A tryptophan on one of the target's helices was the most distinctive residue of this site, which also included a strand leucine and loops bearing a lysine and an arginine. The target was an OB-fold protein from Mannheimia sp. HC-2023, possibly a single domain of it, and the starting design was a 72-residue minibinder that met it mainly through helices 2 and 3. All structures and outcomes here were computed from models of the interface, not measured.

Target sequence: MKKIILSSLVLFTSLAHAGQDAKTAWQTLQNQSANMQKVQISGVVANTEISKCLTPVIYLSDSANGKRYIACVLPRTQSWSLDSYQKGQSLNVSGDYYGFLGGAVVLKNCQVKN

Starting design: SMKAEAARLIAEEPGVPQKEKEEIMEFAEVFIEMVEQNGSLSEEEKAKARRHFNKNWSAPASLLEKILRVLQ

Each mutant was made from the best design so far and compared with it. Substitutions always refer to the binder.

## Mutant 1: V30G/E45D

V30G/E45D was predicted to be a weaker binder than the starting design. V30 in helix 2 had packed against target L54 and R76, and E45 in helix 3 against target W80. The mutant could not be placed reliably, and either shortened side chain may have been responsible.

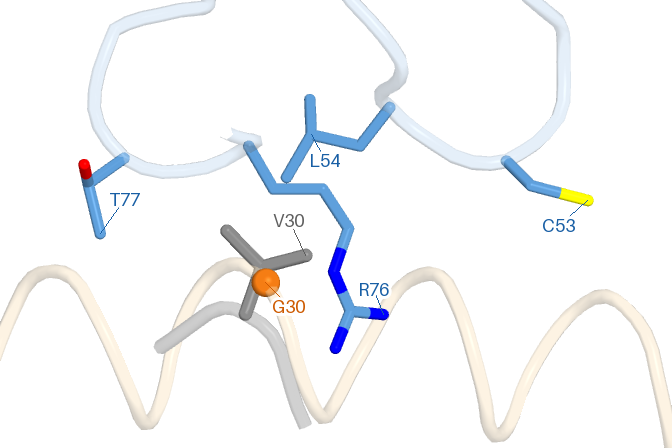
V30G near target L54 and R76, with the old side chain gray, the new one orange and target residues blue. Only one of the repeated predictions is pictured each time, with dashes for its possible hydrogen bonds; the description keeps to bonds found in a majority of the models.

## Mutant 2: E26F/V30R

With E26F/V30R, the computed binding verdict worsened. E26 had rested on target C53, one helical turn from V30. Two bulky replacements may have crowded this face, with the arginine also bringing like charge toward target R76, but the modelled complex was too uncertain to tell.

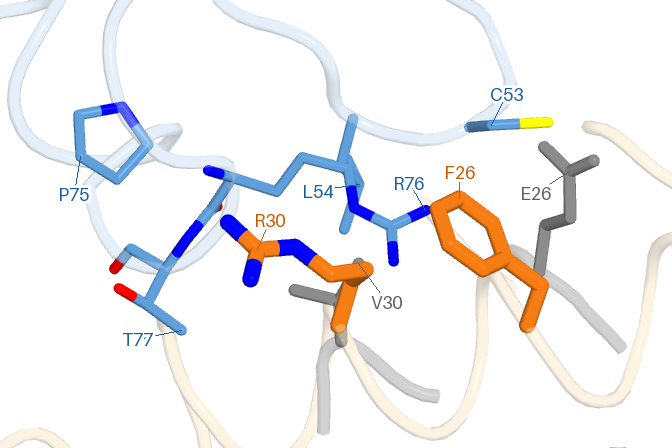
E26F/V30R laid onto the earlier pose, near target C53, L54 and R76.

## Mutant 3: H52I/W57G

Given H52I/W57G, the mutant was expected to fall short of the starting design. Binder H52 in helix 3 had hydrogen-bonded to the backbone of target K52 and packed against that lysine and L54, while loop residue W57 also lay against the lysine. Isoleucine offers no side-chain hydrogen bond and glycine little packing, and no dependable arrangement emerged.

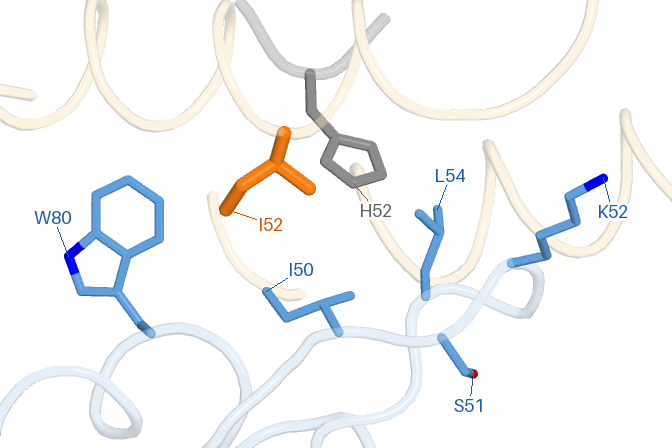
H52I near target S51, K52, L54 and W80.

## Mutant 4: E33D/M34Q

Modelling E33D/M34Q suggested poorer binding. In helix 2, E33 had formed a salt bridge with target R76, and M34 had packed on target T77. Aspartate has less reach and glutamine is more polar than methionine, but with the binding mode unresolved, neither could be singled out.

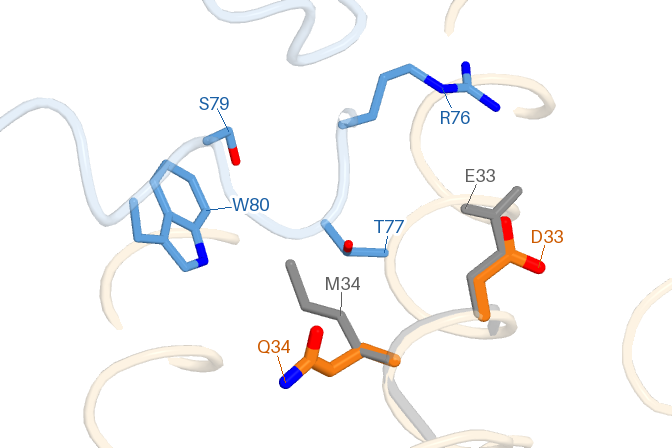
E33D/M34Q laid onto the earlier pose, near target R76, T77 and W80.

## Mutant 5: E23L

E23L was predicted to make a weaker binder. This helix 2 glutamate had paired with target K52 and touched C53, and the mutant had no well-defined position on the target. Leucine cannot form a salt bridge, so the charge probably mattered here.

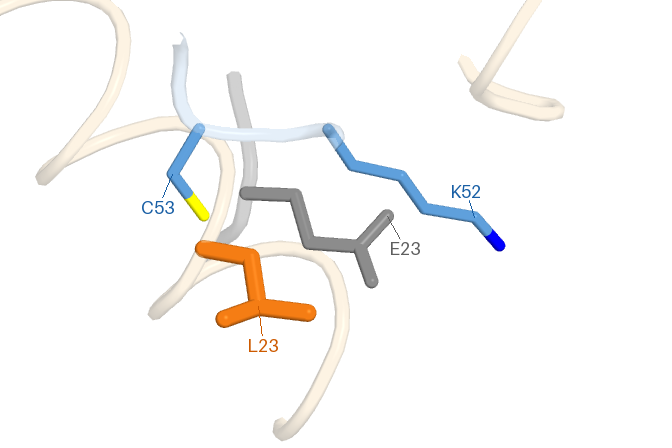
E23L near target K52 and C53.

## Mutant 6: E33K/H52S

For E33K/H52S, computed binding worsened. Lysine put a positive charge where E33 had paired with target R76, and serine was probably too short to reproduce the histidine's contacts with target K52 and L54. The docking was uncertain, and the starting design remained the best so far.

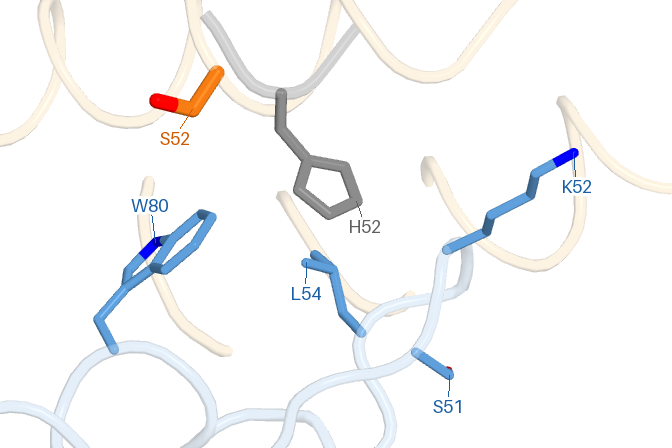
H52S laid onto the earlier pose, near target S51, K52, L54 and W80.

## Mutant 7: F27Y/W57F

Given F27Y/W57F, the mutant was expected to surpass the starting design, and both substitutions were carried forward. Y27 in helix 2 still packed on target L54, and F57 on target K52. That lysine gained packing from binder E23 and lost it from binder H52 and N56. Both positions stayed aromatic, and the contacts did not clearly explain the gain.

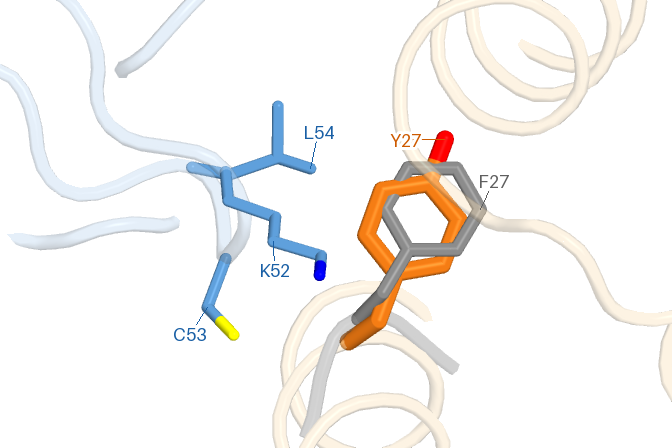
F27Y near target K52, C53 and L54.

## Mutant 8: K48L

Modelling K48L suggested far poorer binding. K48 in helix 3 had lain against target W80, and in the starting design had also paired with target D83. The mutant could not be positioned with confidence. Branched, uncharged leucine was presumably a poor stand-in for a long chain that can lie along a ring and end in an amine.

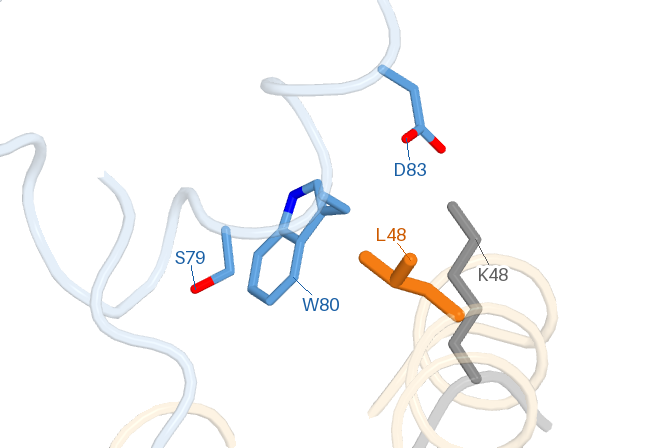
K48L near target S79, W80 and D83.

## Mutant 9: E22A/E33A

E22A/E33A was predicted to be a stronger binder and became the best design so far. Position 22 had no consistent target contact before or after. E33 by now packed on target T77 rather than pairing with R76, and alanine only grazed the threonine. The contacts offered no explanation, though alanine's preference for helices may have steadied helix 2.

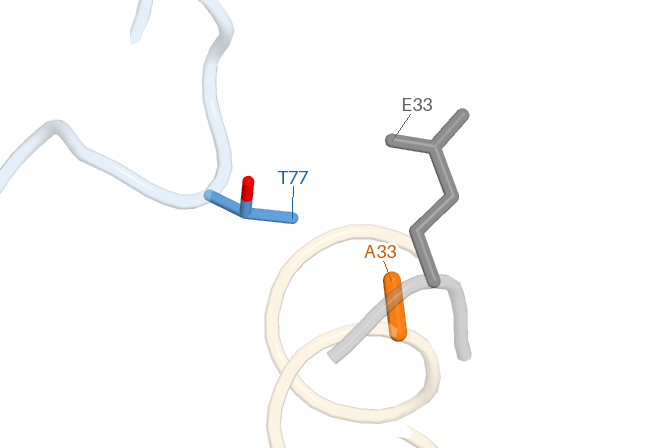
E33A near target T77.

## Mutant 10: F31L

With F31L, computed binding improved, and the substitution was kept. F31 in helix 2 had packed on target L54 and W80, which leucine only brushed. Elsewhere, binder E26 gained packing on target R76, binder Q37 a hydrogen bond to target T77, and binder K48 one to the backbone of target W80. Removing the ring may have let the helices settle more favorably.

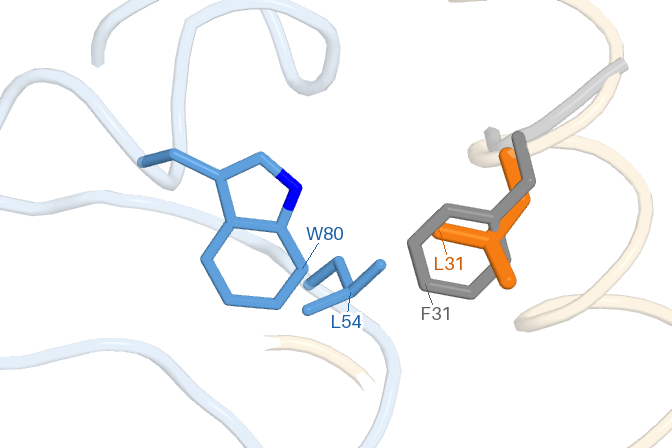
F31L near target L54 and W80.

## Mutant 11: V30A

Given V30A, the mutant was expected to fall short of the best design so far. Alanine still touched target L54 and R76, and binder L31 now packed on L54, but binder E26 lost its packing and salt bridge with R76. Valine's extra bulk may have helped hold the arginine within the glutamate's reach.

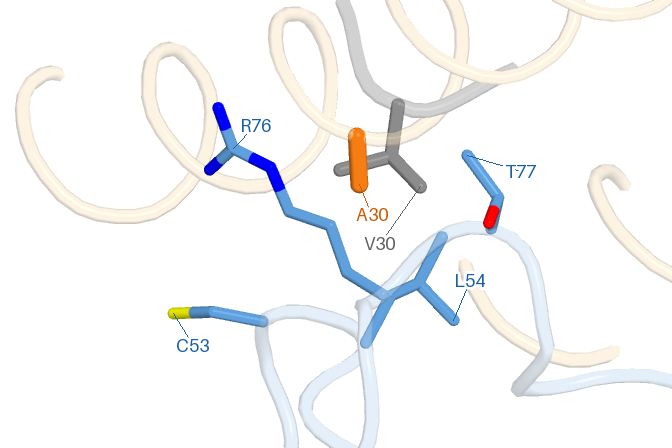
V30A near target C53, L54, R76 and T77.

## Mutant 12: E26D/L31M

Modelling E26D/L31M suggested poorer binding. D26 kept the salt bridge to target R76 but lacked the glutamate's packing on C53 and R76, while M31 made no consistent target contact. New packing of binder A49 on target W80 and binder H52 on target K52 apparently did not compensate.

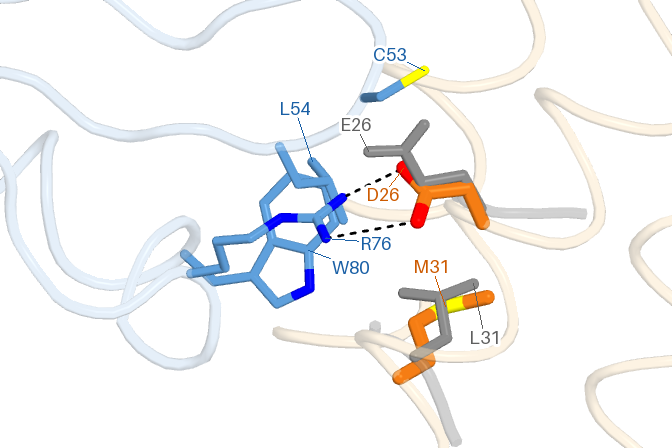
E26D/L31M near target C53, L54, R76 and W80.

## Mutant 13: Y27Q/N56D

Y27Q/N56D was predicted to be a far weaker binder. Y27 had covered target L54, and N56 in helix 3 was again resting on target K52. No reliable complex emerged. Losing an aromatic ring beside the leucine was a plausible cause, though the new aspartate may also have contributed.

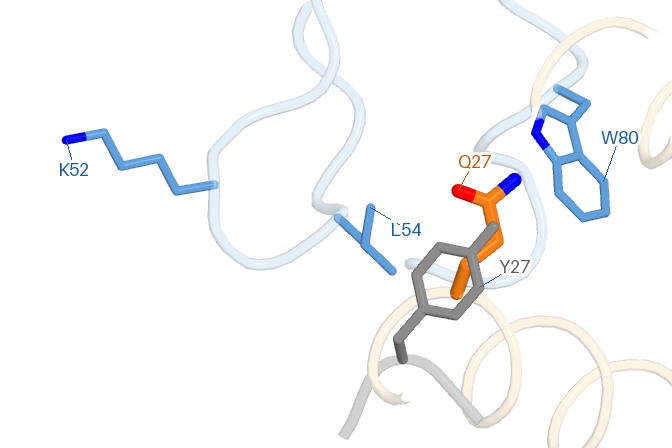
Y27Q near target K52, L54 and W80.

## Mutant 14: E23G/V30T

For E23G/V30T, computed binding worsened sharply. Glycine gave up the salt bridge and packing with target K52 and only skimmed C53. Threonine, shaped like valine but polar, still met target L54 and R76. However, binder E26 lost its contacts with R76, and binder K48 its hydrogen bond to target W80. Added packing from binder Y27 on target C53 and binder L31 on L54 did not offset these losses.

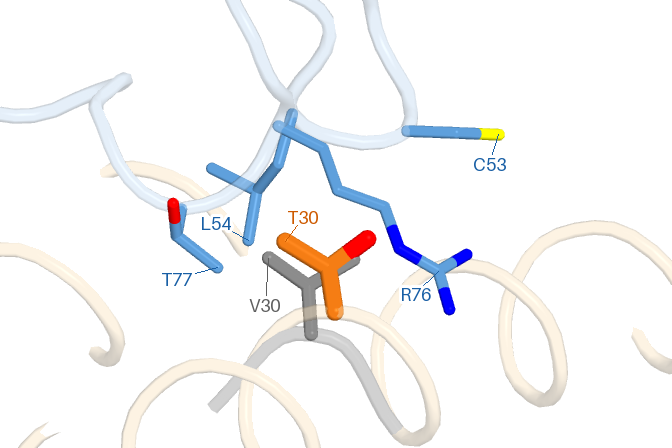
V30T near target C53, L54, R76 and T77.

## Mutant 15: Q37L/E45L

Given Q37L/E45L, the mutant was expected to trail the best design so far. Q37 in helix 2 had packed on and hydrogen-bonded to target T77, and E45 had packed on target W80. Each leucine made only glancing contact, and the hydrogen bond from binder K48 to the W80 backbone disappeared. Greater hydrophobicity did not bring closer packing.

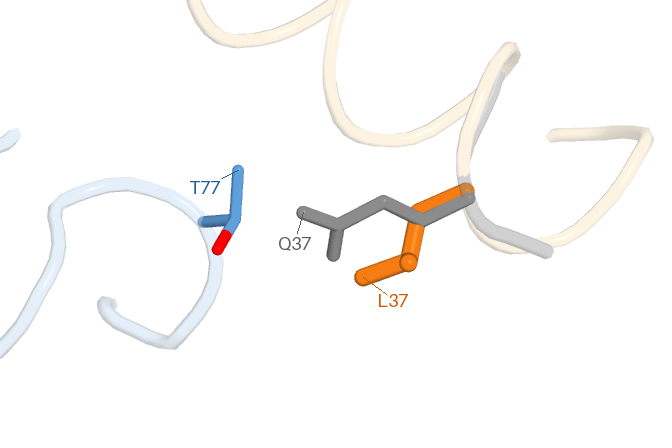
Q37L near target T77.

## Mutant 16: E45D/K48E

Modelling E45D/K48E suggested far poorer binding, with no trustworthy placement on the target. Both original residues had packed on target W80, and K48 had also bonded to its backbone and paired with target D83. Glutamate cannot donate that hydrogen bond and would likely repel D83, although the shorter D45 may have added to the loss.

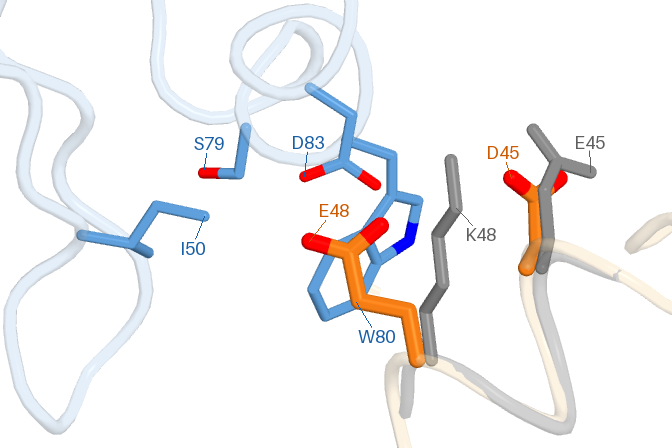
E45D/K48E laid onto the earlier pose, near target S79, W80 and D83.

## Mutant 17: V30F

V30F was predicted to make a far weaker binder, and its position on the target was unresolved. A phenyl ring was probably too large for the space valine had filled against target L54 and R76.

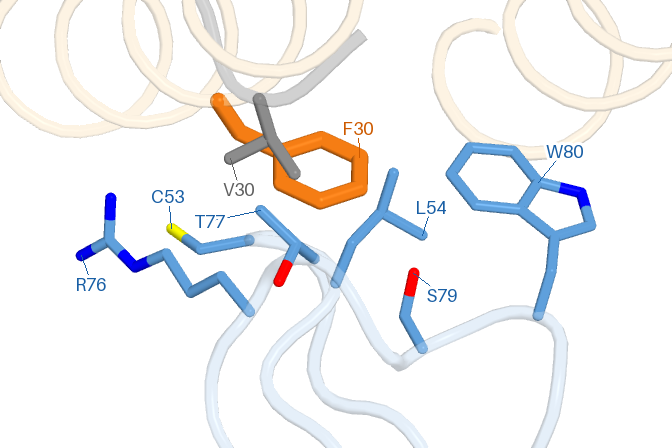
V30F near target C53, L54, R76 and W80.

## Final design and the target's preferences

The best design overall was mutant 10, carrying E22A/F27Y/F31L/E33A/W57F. It was predicted to bind far better than the starting design, with a confidently modelled interface.

Final design: SMKAEAARLIAEEPGVPQKEKAEIMEYAEVLIAMVEQNGSLSEEEKAKARRHFNKNFSAPASLLEKILRVLQ

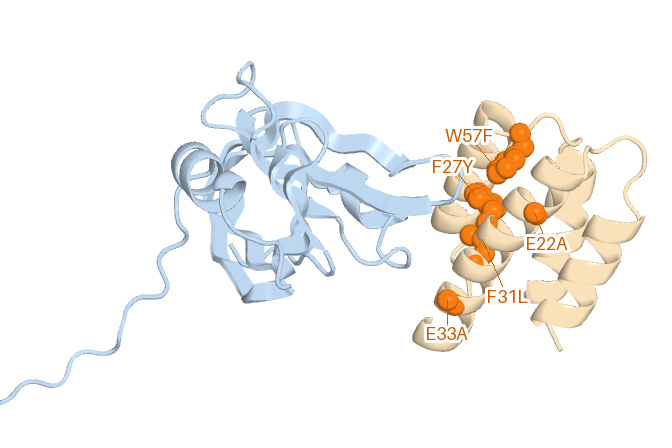
The final complex, with the target pale blue, the binder pale orange and side chains that differ from the start as orange spheres.

The predictions favored a compact hydrophobic contact flanked by complementary charges. Against target L54 and R76, binder position 30 did best as valine, and every smaller, larger or more polar replacement came in a mutant that fared worse. Binder E23 paired with target K52, and binder K48 with target D83 while also contacting W80. Leucine alone at either position weakened predicted binding. Leucine was preferred to phenylalanine at binder position 31.

Other preferences were less certain because they came from paired substitutions. On the binder, these were aromatic rings at 27 and 57, glutamate at 26 for target R76, and histidine at 52 for the backbone of target S51 and K52 and for packing on I50, L54 and W80. Binder M34, Q37 and E45 completed the contacts around target T77 and W80, while positions 22 and 33 accepted alanine. Overall, the predictions argued against adding bulk at position 30, removing or reversing the charges at 23 and 48, and trading hydrogen-bonding side chains for hydrophobic ones.